# Substitutions in a nanobody against a Streptomyces DUF6233 domain-containing protein

Target, a DUF6233 domain-containing protein from Streptomyces: MLEIHAQEQARRERARAEMAFKIQPQRSSSTALLHRGGCSTYPDQVGLISREGAMVALAEPGIEPCEVCRPQTGLLG

Starting nanobody, numbered sequentially rather than by an antibody scheme: DVQLVESGGGLVQPGGSLRLSCAASGFTSSIYTMGWFRQAPGKEREFIGAISLRFGLTYYAVSEKGRFTISRDNSKNTLYLQMNSLRPEDTAVYYCAASRRSLPFIYDPESYDYWGQGTLVTVSS

Folding the sequences together gives this model.
């Protein structure tokens, strides 16, 4: 029972993290990248924001969507 | 205008802890980023970490991973830096900084518009 609940909770937490978005400020660029929570090019779980925050971030000058995970496709639809 | 005043510096033994404060006053509604930097004698100013006030996000230098924590008291316009497990190489003048610019430039000292006077932290036995 406890192991089954722990596995379900871990699966839910992973799914929730993959649905969250991340903002990555960059040291060598004047832009920051917006990622999906599961993006492999920015695996750290730093800079996590809500879907609403991600929509605000895309409107910010200097914040661009990551071309690998393409977070904007999850926000427009 | 914006004024920043750091406090809380002093002498502490290795392994000790210290909490720095940065009181912000003036026209603070134009500030989107606040950060902490430090400068040891003979070295360049070094990024410690920053908070984006617009998004509520906190970023740290990799070298400070796990030892330092930035927090904020919105009711008093005060930024804090909690420093644990201090080492002699942490000896420096610590500066609070604020920027009208948002996230893309948090690492660059030149992107910060306002600076405090600094508070000296000495870690020595």
């Amino acid at each position: 029972m406890l192991e089954i609940h722990a596995q379900e909770q871990a699966r839910r937490e992973r799914a929730r993290a993959e649905m969250a978005f991340k903002i990555q400020p960059q040291r060598s660029s004047s832009t920051a990248l917006l990622h999906r929570g599961g993006c492999s090019t920015y695996p750290d779980q730093v800079g996590l924001i809500s879907r609403e925050g991600a929509m605000v971030a895309l409107a910010e000058p200097g914040i661009e969507p990551c071309e690998v995970c393409r977070p904007q496709t999850g926000l427009l639809g | 205008d914006v004024q920043l005043v750091e406090s809380g510096g002093g002498l502490v033994q290795p392994g000790g802890s210290l909490r720095l404060s940065c009181a912000a006053s003036g026209f603070t509604s134009s500030i989107y980023t606040m950060g902490w930097f430090r400068q040891a004698p003979g070295k360049e100013r070094e990024f410690i970490g920053a908070i984006s006030l617009r998004f509520g996000l906190t970023y740290y230098a990799v070298s400070e991973k796990g030892r330092f924590t930035i927090s904020r008291d919105n009711s008093k316009n005060t930024l804090y830096l909690q420093m644990n497990s201090l080492r002699p190489e942490d000896t420096a003048v610590y500066y609070c900084a604020a920027s009208r610019r948002s996230l893309p430039f948090i690492y660059d000292p030149e992107s910060y518009d306002y600076w405090g006077q600094g508070t000296l932290v000495t870690v020595s036995s």

All structures and outcomes here are model-based predictions, and none has been tested in the laboratory.

## Step 1: F105S

Problem. Is predicted binding to the target diminished in the F105S variant?

Solution. No, it is enhanced, and this variant becomes the working design. In the binder's CDR3, F105 rests against target S30, whereas S105 hydrogen-bonds to the backbone of target S29. A small polar side chain probably suits this polar loop better than a hydrophobic ring does.

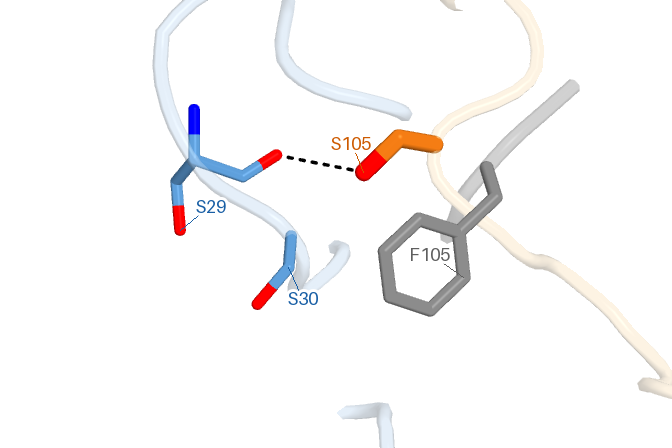
F105S beside target S29 and S30, with the old side chain gray, the new one orange and target residues blue. Dashes in these pictures mark polar contacts in a single prediction; a bond that most other predictions lack is treated as absent in the text.

## Step 2: F55G and Y107L

Problem. Is predicted binding enhanced by F55G with Y107L?

Solution. No, it is greatly diminished, and neither substitution is kept. In CDR2, F55 covers a hydrophobic patch made of target I23, V56, A57 and I63. In CDR3, Y107 lies along target P25, Q26 and R27. The variant cannot be placed reliably on the target. Losing either ring could be responsible, and this step does not separate them.

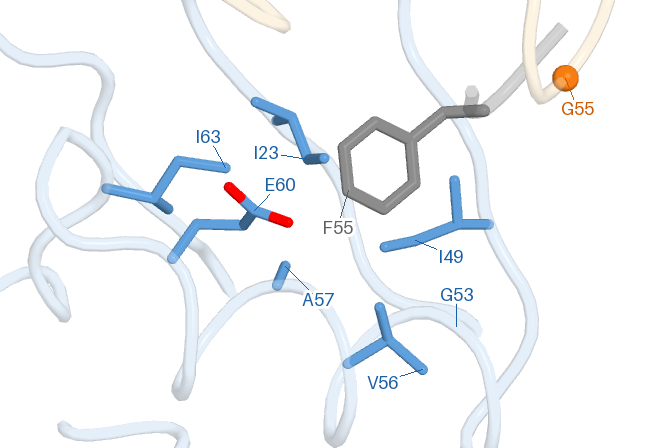
F55G overlaid on the earlier pose, near target I23, V56, A57 and I63.

## Step 3: F55E

Problem. Does F55E hurt the nanobody's modelled binding?

Solution. Yes, severely, so F55 stays. No dependable bound structure emerges. Glutamate would bring a negative charge to the hydrophobic patch, close to target E60. Lost ring packing, the cost of burying a charge and repulsion are all plausible contributors.

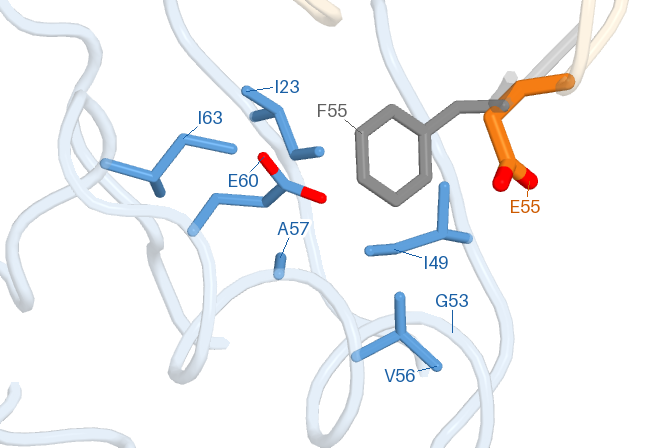
F55E overlaid on the earlier pose, near target I23, V56, A57, E60 and I63.

## Step 4: Y59N

Problem. Following Y59N, how does the binder compare with the working design?

Solution. It is predicted to bind far worse, and Y59 is retained. This CDR2 tyrosine hydrogen-bonds to the backbone of target I23 while lying against target P25, V46 and G47. With asparagine, the binder's placement becomes uncertain. Asparagine can form hydrogen bonds, but it is probably too short to reach the same partner and fill the ring's space.

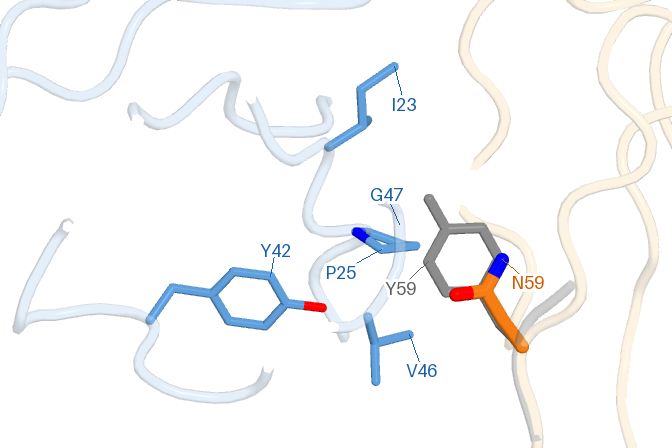
Y59N overlaid on the earlier pose, near target I23, P25, V46 and G47.

## Step 5: L57S and S105H

Problem. Is computed binding diminished in the variant carrying L57S and S105H?

Solution. Yes, it is diminished, and the working design stands. In CDR2, L57 touches target I23, G47 and I49, while serine reaches only G47. Binder H105 leans on target S30 and gives up the backbone hydrogen bond to S29. Either the reduced packing or the lost bond could account for the decline.

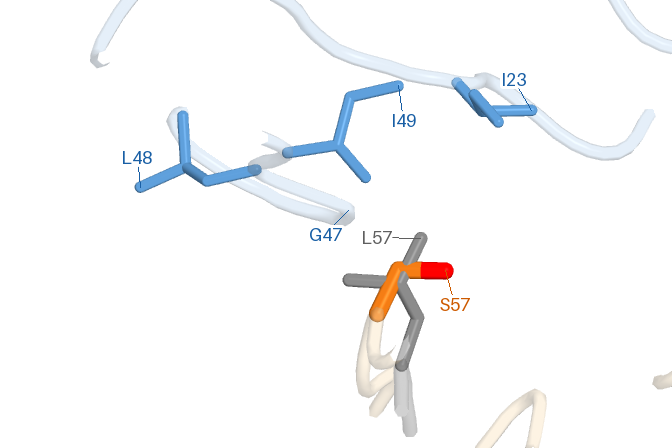
L57S beside target I23, G47 and I49.

## Step 6: L57V and S105N

Problem. Is predicted binding enhanced by L57V with S105N?

Solution. Yes, it is enhanced, and both substitutions enter the working design. Binder V57, like serine before it, touches only target G47. Binder N105 exchanges the bond to target S29 for one to the backbone of R27, and also nestles against that residue. Since position 57 loses contacts, asparagine is a tempting explanation, but neither substitution is tested alone.

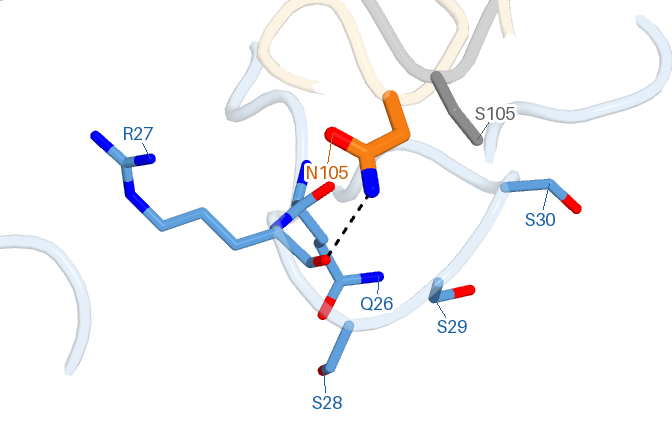
S105N beside the target loop from Q26 to S30.

## Step 7: V57I and N105H

Problem. Does V57I with N105H hurt modelled binding?

Solution. Yes, it hurts, so V57 and N105 remain. Binder I57 regains target I23 and I49. H105 hydrogen-bonds to the target backbone at Q26, R27 and S29 and touches S29 and S30. Elsewhere, however, binder S102 loses its bond to target E60, and binder L103 leaves target I23 and P25. The local gains may come at the expense of how the rest of CDR3 sits.

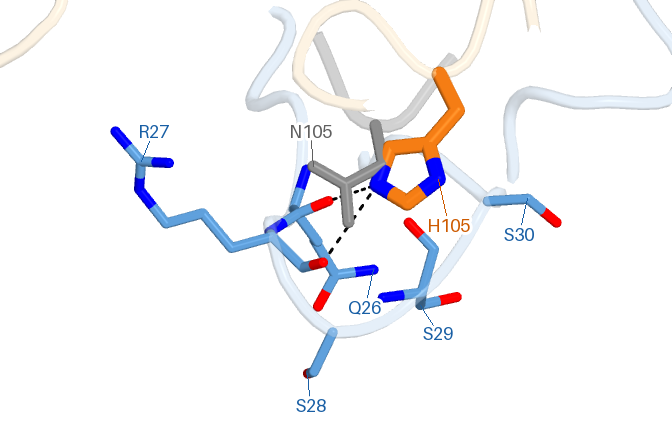
N105H beside the target loop from Q26 to S30.

## Step 8: Y59L and P104A

Problem. Following Y59L and P104A, how does the binder compare with the working design?

Solution. It is expected to bind far worse, and both substitutions are dropped. No bound arrangement is convincing. Leucine lacks the ring and hydroxyl with which tyrosine can engage target P25 and the I23 backbone. P104 in CDR3 only grazes target P25 and S30, though its rigidity may help shape the binder's loop.

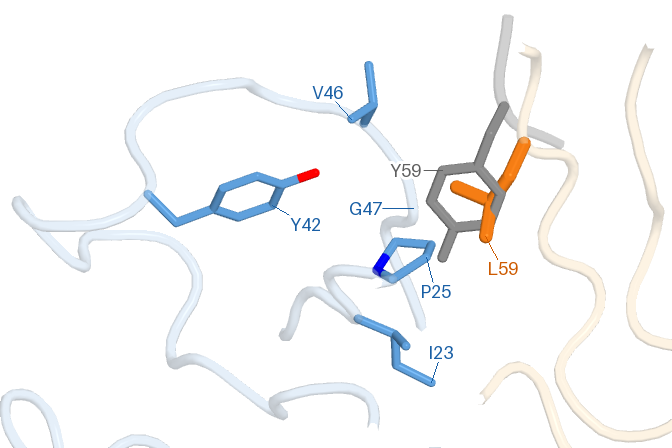
Y59L beside target I23, P25, V46 and G47.

## Step 9: F55R and Y59F

Problem. Is predicted binding diminished in the variant with F55R and Y59F?

Solution. Yes, sharply, and neither is carried forward. The model finds no reliable complex. Arginine would put a charge on the target's hydrophobic patch, while phenylalanine at binder position 59 keeps the ring but has no side-chain donor for the target I23 backbone. Because the changes come together, the value of that hydroxyl remains unknown.

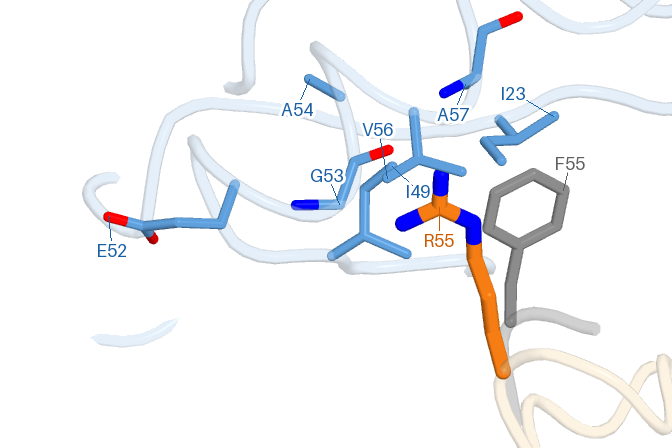
F55R overlaid on the earlier pose, near target I23, I49, V56 and A57.

## Step 10: F55V and I106R

Problem. Is computed binding enhanced by F55V with I106R?

Solution. No, it falls steeply, and the working design is unchanged. The variant's position on the target is unresolved. Valine is hydrophobic but may be too small to span the patch under binder F55. In CDR3, I106R puts a long, charged side chain where isoleucine meets the nonpolar ring of target P25. Both could contribute.

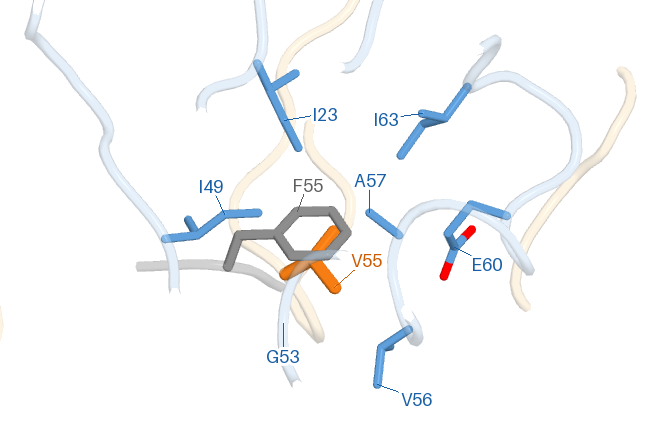
F55V beside target I23, I49, V56, A57 and I63.

## Step 11: Y59L and N105Q

Problem. Does Y59L with N105Q hurt predicted binding?

Solution. Yes, badly, and the pair is set aside. There is no trustworthy structure from which to read new contacts. Glutamine's extra methylene might misalign the amide that bonds to the target R27 backbone. Yet Y59L also accompanies the large loss in step 8, so this result says little about glutamine itself.

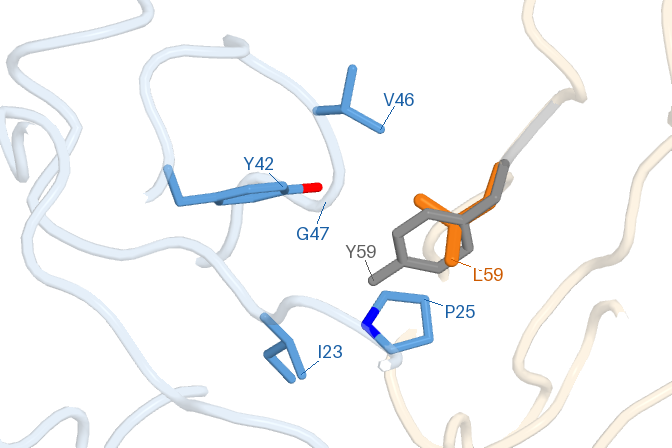
Y59L overlaid on the earlier pose, near target I23, P25, V46 and G47.

## Step 12: S102N and N105R

Problem. Following S102N and N105R, how does the binder compare with the working design?

Solution. It is predicted to bind worse, so neither CDR3 substitution is adopted. Binder S102 hydrogen-bonds to target E60, which N102 hardly reaches. Binder R105 rests on target S30 and lacks asparagine's hold on R27. Nearby, binder P104 gains contact with target T31 while binder L103 loses target P25, suggesting a less favorable seating of the loop.

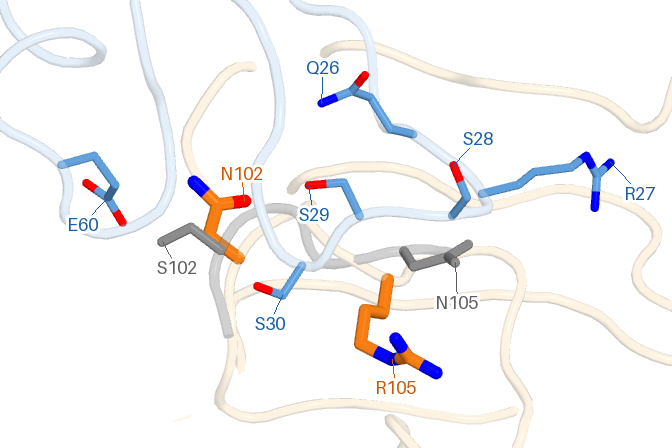
N105R and S102N with target Q26 to S30 and E60.

## Step 13: Y59V and L103V

Problem. Is modelled binding diminished in the variant with Y59V and L103V?

Solution. Yes, greatly, and Y59 and L103 stay. The variant has no well-defined binding mode. L103 in CDR3 contacts target I23, P25 and A32, which a shorter valine may struggle to reach. Valine at binder position 59 offers neither ring nor hydroxyl. The loss matches every other replacement of Y59, although L103V may share in it.

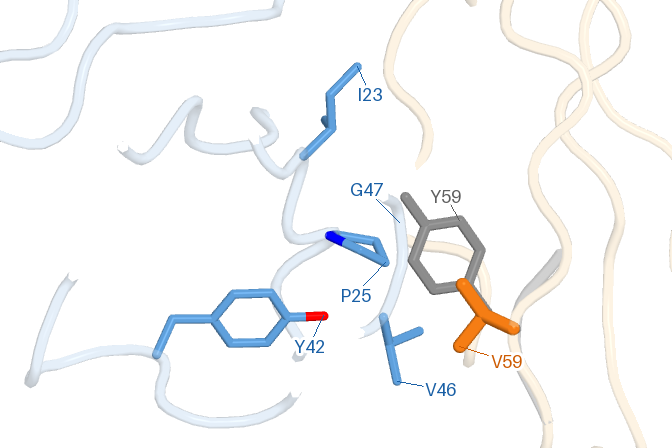
Y59V overlaid on the earlier pose, near target I23, P25, V46 and G47.

## Step 14: S102A

Problem. Is predicted binding enhanced by S102A?

Solution. No, it is essentially unaltered, and the working design keeps S102. Alanine loses the hydrogen bond to target E60 and only brushes that residue. The bond apparently adds little, perhaps because water can satisfy both partners about as well as they satisfy each other.

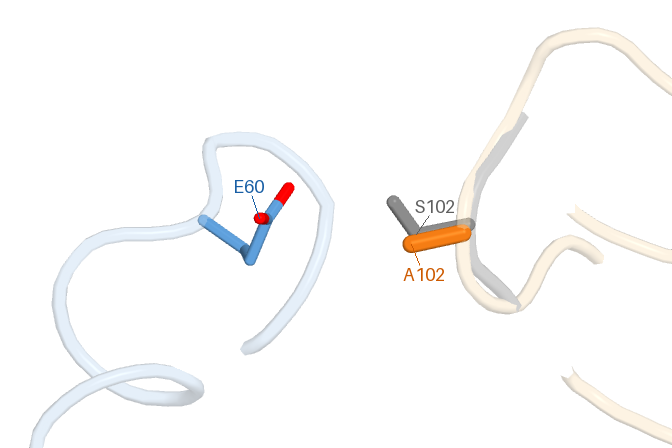
S102A beside target E60.

## Step 15: Y32K and L103M

Problem. Does Y32K with L103M hurt computed binding?

Solution. No, it helps, and both join the working design. Binder M103 keeps leucine's contacts with target I23, P25 and A32 and extends to I63. Binder R101 also gains a hydrogen bond to the target S30 backbone. Methionine's longer, flexible chain may fit this hydrophobic surface better. Binder position 32, in CDR1, has no persistent target contact before or after, but an indirect contribution cannot be excluded.

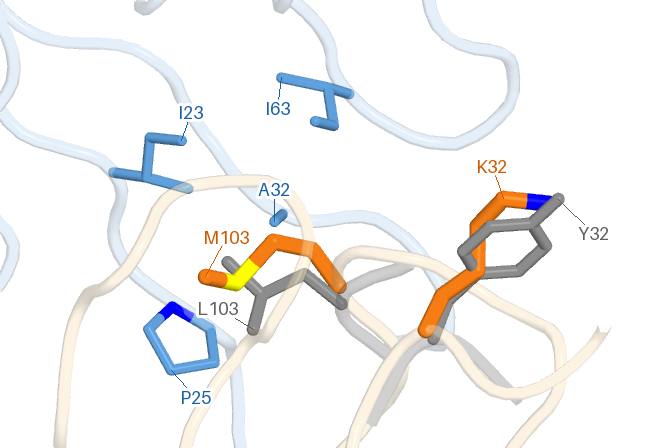
L103M and Y32K, shown with target I23, P25, A32 and I63.

## Step 16: N105R

Problem. Following N105R alone, how does the binder compare with the working design?

Solution. It is expected to bind worse, so N105 stays. In the working design, asparagine now bonds to the target backbone at Q26 and R27 and sits against R27. Arginine keeps the R27 bond, loses the Q26 bond and shifts its packing to target S29 and S30. Binder S102 also releases target E60, though step 14 suggests that costs little. The compact amide probably fits this loop better.

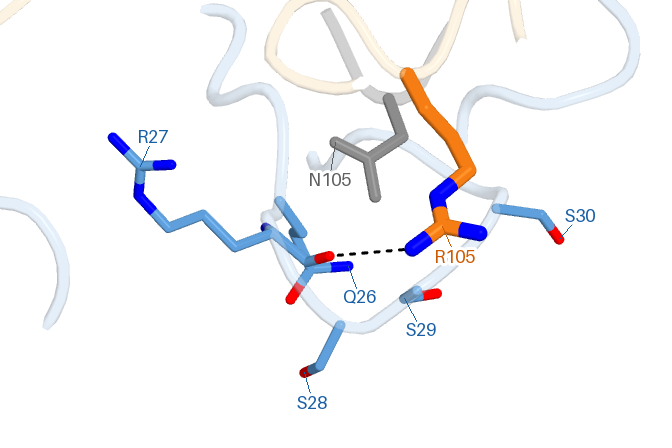
N105R beside the target loop from Q26 to S30.

## Step 17: Y107D

Problem. Is predicted binding diminished in the Y107D variant?

Solution. Yes, by a wide margin, and Y107 is retained. Aspartate forms a salt bridge with target R27 but surrenders tyrosine's packing along P25, Q26 and R27. Backbone hydrogen bonds from binder R101 to target S30 and from binder N105 to target Q26 also disappear. The charge pair seems a poor exchange for a broad ring that may also steady its CDR3 neighbors.

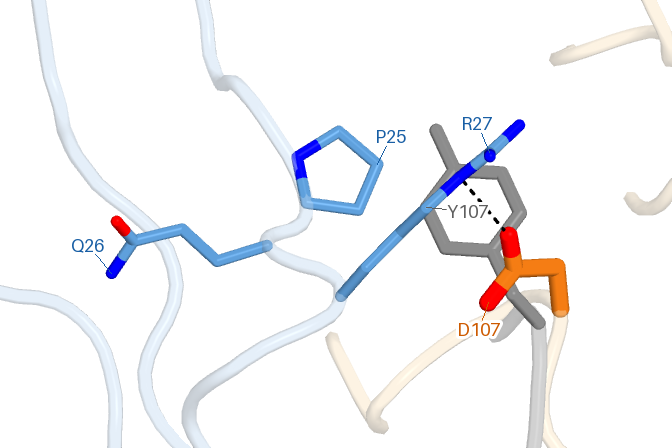
Y107D beside target P25, Q26 and R27.

## Step 18: S102A

Problem. With K32 and M103 now in the binder, is modelled binding enhanced by S102A?

Solution. No, it is about the same, and S102 remains. Alanine again gives up the hydrogen bond and makes only faint contact with target E60. Agreement across both backgrounds strengthens the inference that this bond is dispensable.

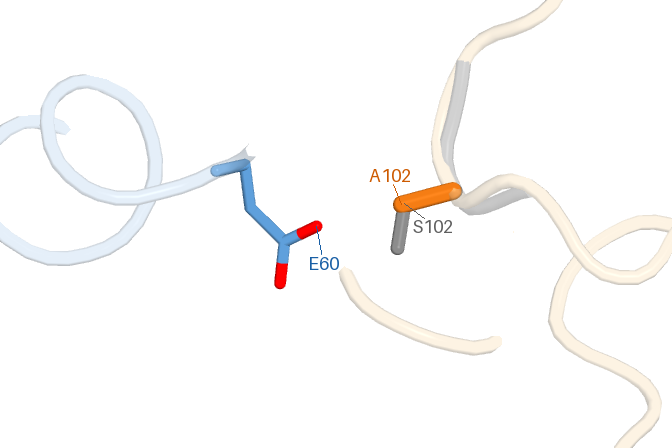
S102A beside target E60.

## The resulting design

The best design in the series differs from the start by Y32K, L57V, L103M and F105N. It is predicted to bind far better than the starting nanobody, and its interface is modelled with confidence.

Final sequence: DVQLVESGGGLVQPGGSLRLSCAASGFTSSIKTMGWFRQAPGKEREFIGAISLRFGVTYYAVSEKGRFTISRDNSKNTLYLQMNSLRPEDTAVYYCAASRRSMPNIYDPESYDYWGQGTLVTVSS

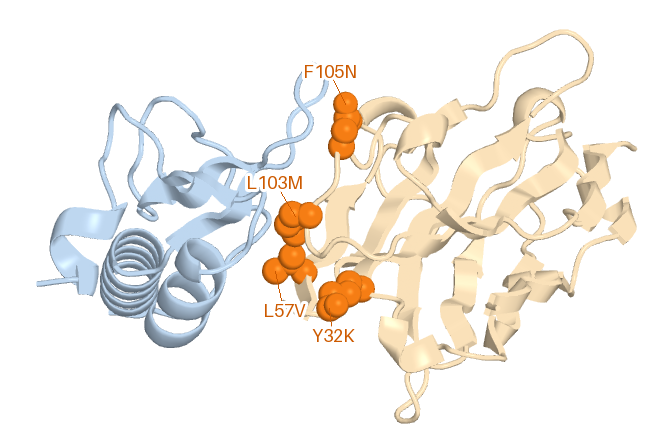
The whole final complex, with the target pale blue, the binder pale orange and side chains that differ from the start as orange spheres.

## What this target wants from a binder

The predictions favor aromatic anchors at binder positions 55, 59 and 107. F55 covers target I23, V56, A57 and I63. Y59 combines a bond to the target I23 backbone with packing against P25, V46 and G47, and Y107 follows target P25 to R27. Every variant replacing one of these fares far worse, although only F55E, Y59N and Y107D are tested alone.

Around the anchors, the predictions favor a compact polar residue at binder position 105 that can bond to the backbone of the target's Q26 to S30 loop. Serine outperforms phenylalanine there, and asparagine outperforms arginine. Flexible, hydrophobic M103 is favored together with K32, and small, hydrophobic V57 together with N105. Binder position 102 accepts serine or alanine. The salt bridge from binder R54 to target E60 and the contact of binder I106 with target P25 persist, but no step isolates their worth.

The predictions argue against shrinking or charging the anchors, and against bulky residues at position 105. They also discourage accepting a new hydrogen bond or salt bridge when the surrounding packing is lost in exchange.